Interviewer: The target is an archaeal Zn-ribbon domain-containing OB-fold protein: MERFFEELGRRRFMVPRCVECGKYIYPPRDFCPFCNSRRTEWVEVEGEGTLYAFTTNPEGLHFAGKTVGIVELKEGFKVFSLINASIDELEVGQPVKLEFTEVDLGGERKIILHSFTPIQK

The starting binder is a nanobody, numbered sequentially along its chain: QVQLVESGGSLVQPGGSLRLSCAASGRILFVGEMGWFRQAPGKEREFVAAIVTELGGPNYADSAKGRFTLSRDNTKNTVYLQMNSLKPDDTAVYYCAAFVFDENAKRGKFKVYWGQGTQVTVSS

Predicted structure:
Amino acid sequence: MERFFEELGRRRFMVPRCVECGKYIYPPRDFCPFCNSRRTEWVEVEGEGTLYAFTTNPEGLHFAGKTVGIVELKEGFKVFSLINASIDELEVGQPVKLEFTEVDLGGERKIILHSFTPIQK
Amino acid sequence: QVQLVESGGSLVQPGGSLRLSCAASGRILFVGEMGWFRQAPGKEREFVAAIVTELGGPNYADSAKGRFTLSRDNTKNTVYLQMNSLKPDDTAVYYCAAFVFDENAKRGKFKVYWGQGTQVTVSS
């Protein structure tokens, strides 16, 4: 878990992958929940996916006024993320690509998180 | 329906500790950012702490830093707030809040959910 955020700080989206069955493990764990193997390796995702759901939050949390969503990655898992587009421009199912965004958490705290941008055709 | 339910609020002496919990339940596709706010009588609701992603990334208000610890159970859609070294100024109703993508929320129609609150009172 801590390695996941360390790699984000280096602008790398890394997850464990099972050596035995080849499936990606998210949330990160030290074992494969699909075949119970403990043989895993951390790999970088390609960062291509589709927009599964999205919204904007007018109040309350750190992403107030920003577009957020769930992206389904080609690697076979879903992630919560900032979406780098206006909500009016978005449709469920549209293709998106991985980017990295610095988020200001207040109190001089900043963190690099994964974000996704619609792919133009 | 999605619900956030807080628990663990109590009366405690200054310097004491409490552990609050908040569980998200219902028809949930996904829970994103999840955290705590508080409101003292006659004051505006203020941020306390939140875990910014479903995996972690805790952020604390200055008033909580070093005294409060936020953790998240990845399997139960639950966050815990361990509050240590409590002061009378920490007296408030503590509210849980979360981004929840419920089963009907695929097209930008859902919002931050709020719990009903749990009372924390720090008094001699």

How does it sit?

Designer: Its CDR3 lies against the target's strands around T55, I70 and F80, while CDR2 reaches F4, F5 and Y26. All three CDRs and the framework meet the target's L61–F63 loop. Every structure and effect here comes from computational prediction, not measurement.

Interviewer: The first trial is E33→D in CDR1. Glutamate touches the target's L61, H62 and F63, hydrogen-bonding to H62. How does binding change?

Designer: Predicted binding erodes, and no reliable pose emerges. The shorter acid may reach that loop poorly in this setting.

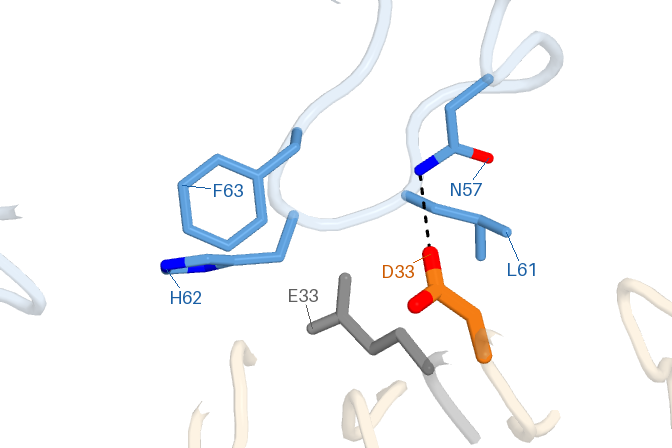
E33→D near the target's L61, H62 and F63, with the old side chain gray, the new one orange and target residues blue. The close-ups each come from a single predicted structure, whose polar contacts are dashed; the discussion ignores those that don't recur across predictions.

Interviewer: A50 in CDR2 grazes the target's H62. Does A50→S stick better?

Designer: No, it is predicted to bind worse. The placement is uncertain, so the hydroxyl's cost is unexplained.

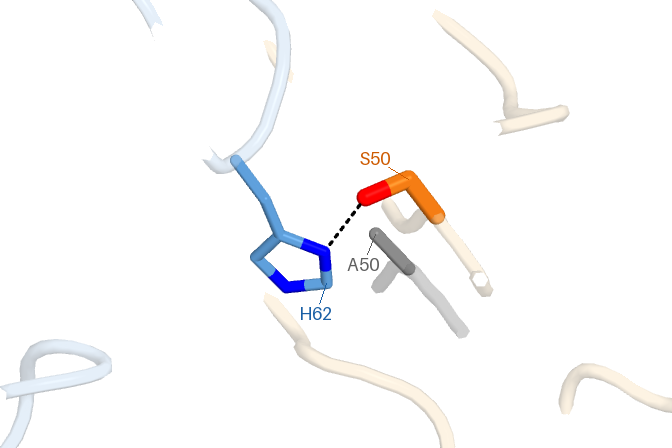
A50→S beside the target's H62.

Interviewer: What does T53→A do? This CDR2 threonine brushes the target's F5 and L113.

Designer: It impairs modelled binding, again without a dependable pose. Perhaps threonine helps shape the loop.

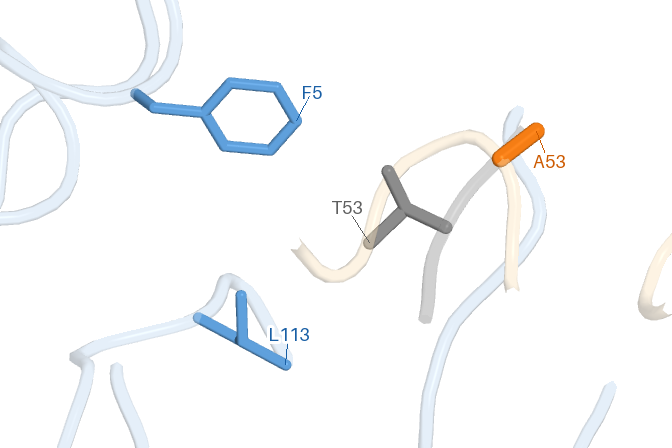
T53→A near the target's F5 and L113.

Interviewer: And E54→K in CDR2? Glutamate hydrogen-bonds to the target's Y26 and the backbone of F80.

Designer: Predicted binding drops sharply, with no trustworthy pose. Lysine reverses the charge and cannot accept hydrogen bonds, which may explain it. The starting design remains the baseline.

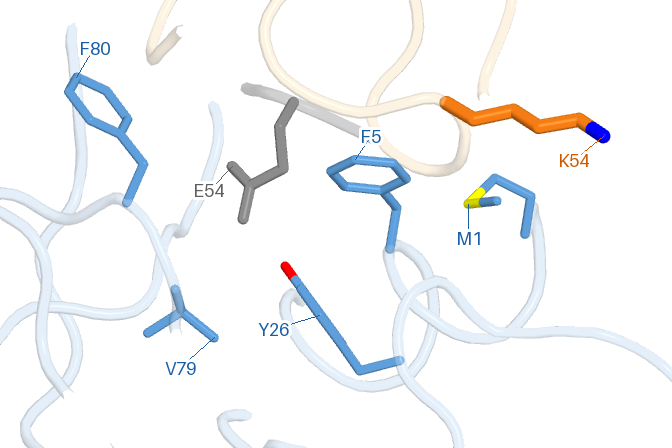
E54→K, laid onto the earlier pose, near the target's Y26 and F80.

Interviewer: Does E33→D + G57→L + P58→I + G108→A help? E33 holds the target's H62 loop. G57 and P58 in CDR2 skim the target's F5 and R109 respectively, and G108 in CDR3 skims I87.

Designer: Yes, predicted binding improves, making this the baseline. The pose shifts: L57 meets the target's F5, I111 and L113, A108 meets Y52 and A53, D33 keeps L61 and H62, and I58 grazes H62. Added hydrophobic contact may help, but no single substitution can take credit.

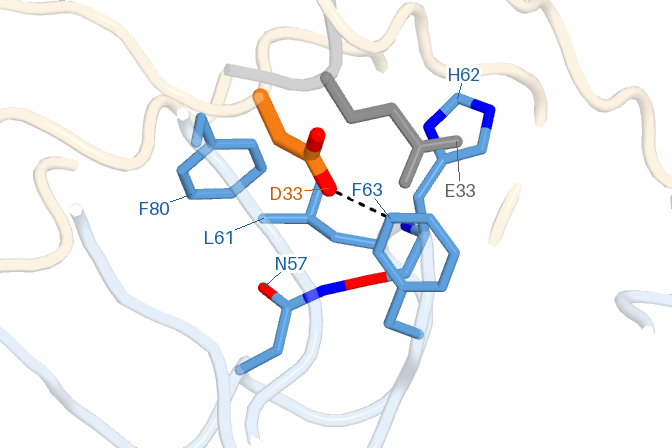
E33→D, one of the combined substitutions, near the target's L61, H62 and F63.

Interviewer: What about G32→L in CDR1, where glycine hardly reaches the target's F80?

Designer: It enhances computed binding and is carried forward. Leucine rests against F80, plausibly filling space beside the ring. The binder's E103 also gains a hydrogen bond to the target's Y52.

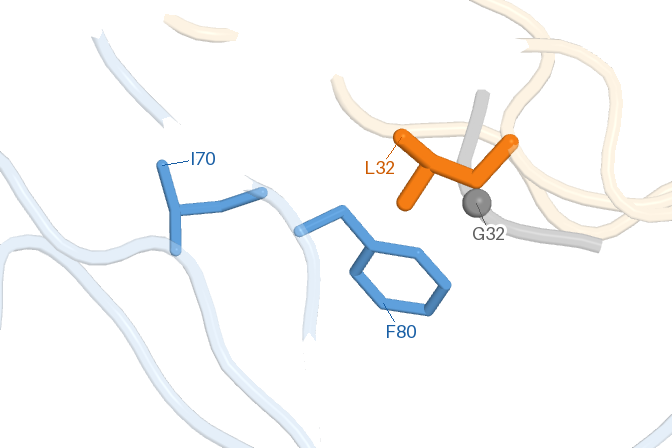
G32→L near the target's I70 and F80.

Interviewer: A98 in CDR3 has no lasting target contact. How does A98→Y change things?

Designer: It leaves predicted binding about as is. Tyrosine finds no steady partner either, so the baseline stands.

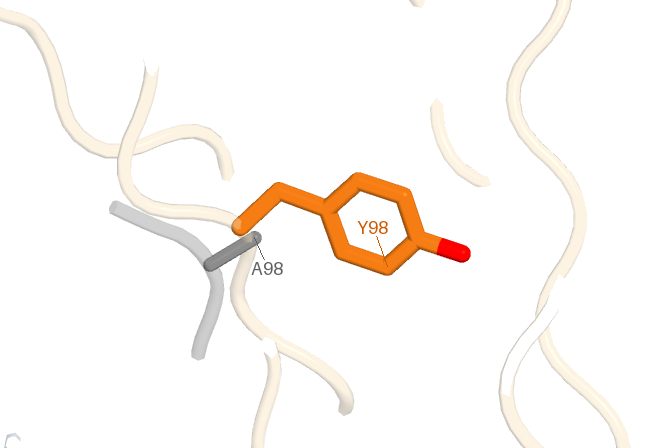
A98→Y, with no target residue close enough to draw.

Interviewer: Is D33→S + F99→L + F110→I + V112→D better? D33 holds the target's L61 and H62. In CDR3, F99 touches the target's T55, P58, L61, V68 and F80; F110 covers A53–T55 and I70; V112 touches P58.

Designer: No, predicted binding stays roughly level, and the baseline is unchanged. S33 and L99 make only faint contact, and D112 none that lasts. I110 keeps the strand contacts and adds the target's G69, while the binder's L32, V52 and A108 gain contacts, perhaps compensating.

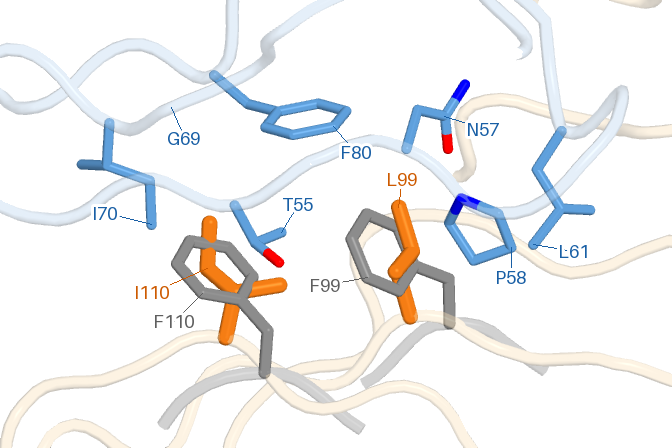
F110→I and F99→L near the target's T55, L61, I70 and F80.

Interviewer: What does F99→M alone do to that ring's broad patch?

Designer: It impairs predicted binding. Methionine touches only the target's N57, suggesting that a ring spans this surface better than a flexible chain.

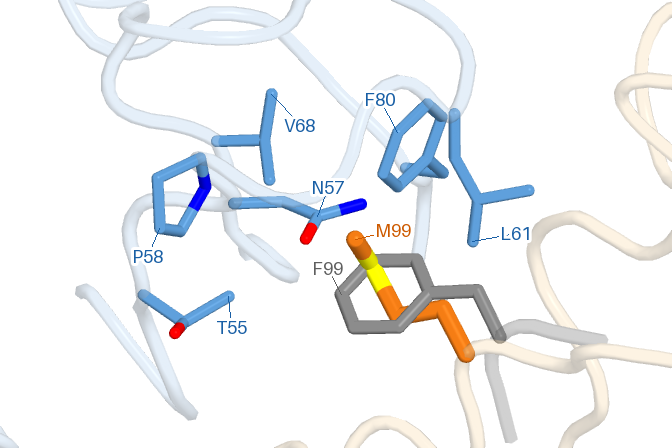
F99→M near the target's T55, N57, V68 and F80.

Interviewer: How about D33→S + F101→L + R107→T + F110→I? D33 and F110 sit as before. In CDR3, F101 touches the target's Y52, A53 and I70, while R107 has no steady partner.

Designer: Modelled binding erodes. L101 keeps only the target's Y52, I110 only F54 and T55, S33 grazes L61, and T107 stays free. Thinner coverage of the strands is plausible, though the blame cannot be divided.

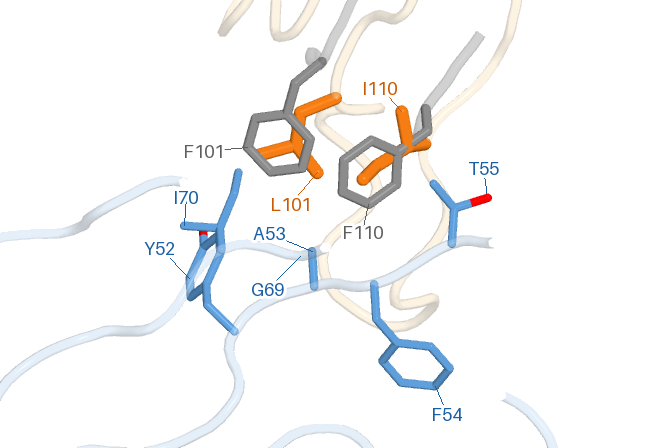
F110→I and F101→L near the target's Y52–T55 and I70.

Interviewer: In this baseline, E54 touches just the target's P27. Does E54→I stick better?

Designer: No, it is predicted to bind worse, although isoleucine touches the target's Y26, P27 and F80. The binder's D33 loses packing against H62, and F99 against F80. Together with the lysine result, this hints that the site prefers an acid.

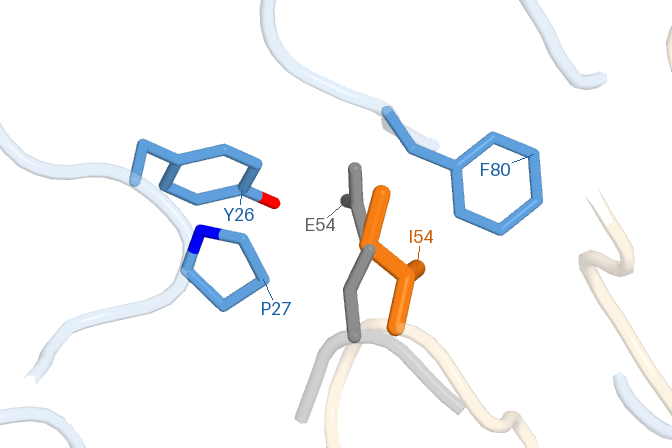
E54→I near the target's Y26, P27 and F80.

Interviewer: What does F110→M do, replacing the ring over the target's A53–T55 and I70?

Designer: It impairs computed binding. Methionine retains only T55, probably lacking the flat face to cover the strands.

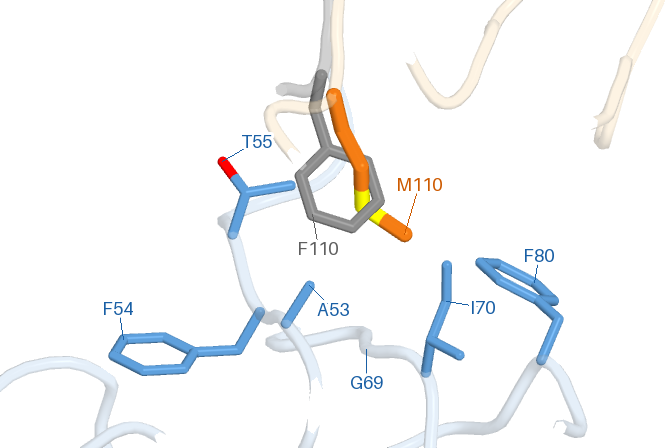
F110→M near the target's A53–T55 and I70.

Interviewer: And N59→T + A97→D + F99→L + F101→L? N59 in CDR2 touches the target's H62 and L105, A97 in CDR3 has no steady contact, and both rings lie on the strands.

Designer: Predicted binding erodes. T59 keeps the target's H62 but loses L105, and D97 sets a charge against nonpolar L61. L99 retains only T55, and L101 only A53. Any of these could contribute.

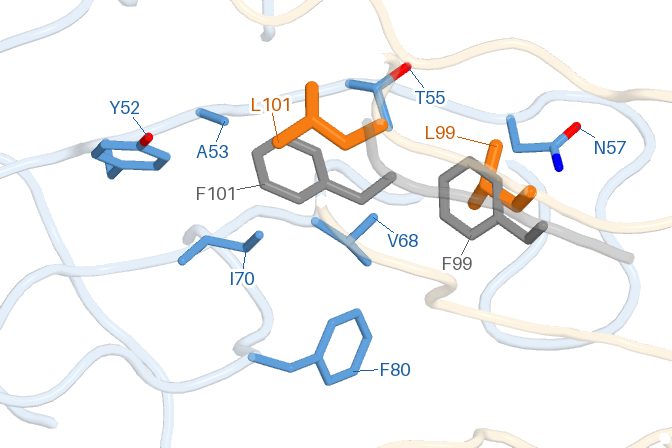
F99→L and F101→L near the target's A53, T55, I70 and F80.

Interviewer: V52 in CDR2 rests on the target's H62. Does V52→I help?

Designer: Yes, it improves predicted binding and becomes the baseline. Isoleucine touches both H62 and F63, so one extra carbon seems to bridge a small gap.

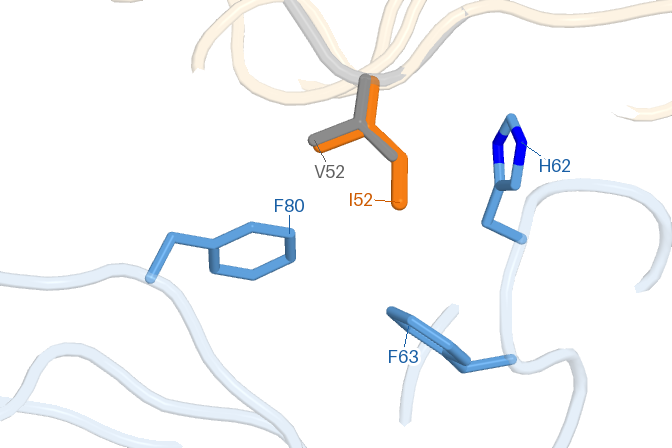
V52→I near the target's H62 and F63.

Interviewer: What does F110→I do by itself? The ring still covers the target's A53–T55 and I70.

Designer: It impairs modelled binding. Isoleucine trades the target's F54 for G69, and the binder's F101 and E103 lose packing on the same strand. A new salt bridge from the binder's R45 to the target's E59 apparently cannot compensate.

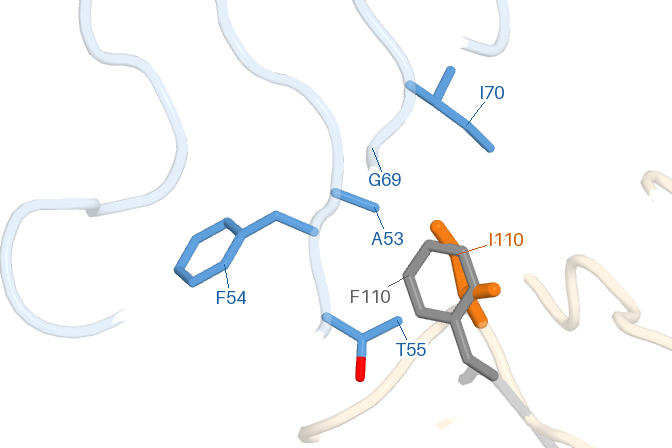
F110→I near the target's F54, G69 and I70.

Interviewer: How does V112→F in CDR3 change binding? Valine touches only the target's P58.

Designer: It boosts predicted binding and is kept. The ring spreads across the target's N57, E59, G60 and L61, and the binder's F47 also reaches L61. The larger side chain likely covers more of this loop.

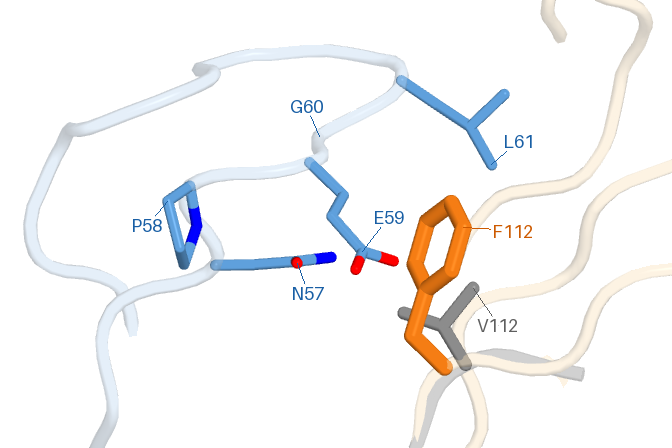
V112→F near the target's N57–L61 loop.

Interviewer: Which design is best overall?

Designer: That last one, with G32→L + E33→D + V52→I + G57→L + P58→I + G108→A + V112→F. Its interface is confidently modelled, and it is predicted to bind far better than the start: QVQLVESGGSLVQPGGSLRLSCAASGRILFVLDMGWFRQAPGKEREFVAAIITELGLINYADSAKGRFTLSRDNTKNTVYLQMNSLKPDDTAVYYCAAFVFDENAKRAKFKFYWGQGTQVTVSS

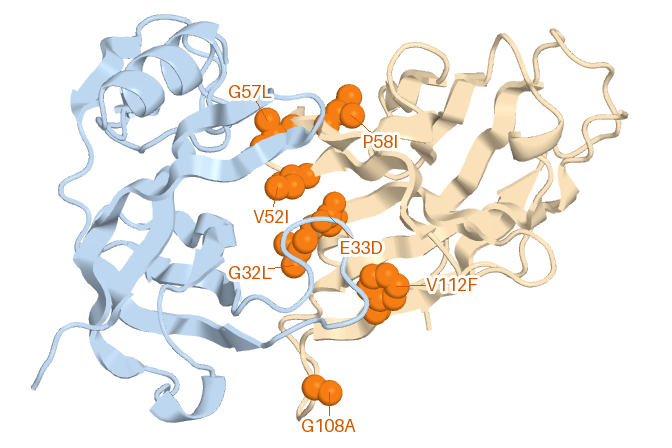
The final complex, target pale blue and binder pale orange, with side chains that differ from the start as orange spheres.

Interviewer: What does this target want from a binder?

Designer: The predictions favor hydrophobic coverage of its strands and its N57–F63 loop. On the strands, that means phenylalanine at binder positions 99 and 110, probably 101 too, and leucine at 32 against the target's F80. On the loop, it means isoleucine at 52 and phenylalanine at 112. They also favor the binder's E54, which hydrogen-bonds to the target's Y26 and F80 backbone. The binder's D33 hydrogen-bonds to H62, but is favored only alongside its companion substitutions.

They disfavor lysine or isoleucine at binder position 54, serine at 50, alanine at 53, and generally trading the CDR3 rings for smaller or more flexible chains, although one such combination breaks even.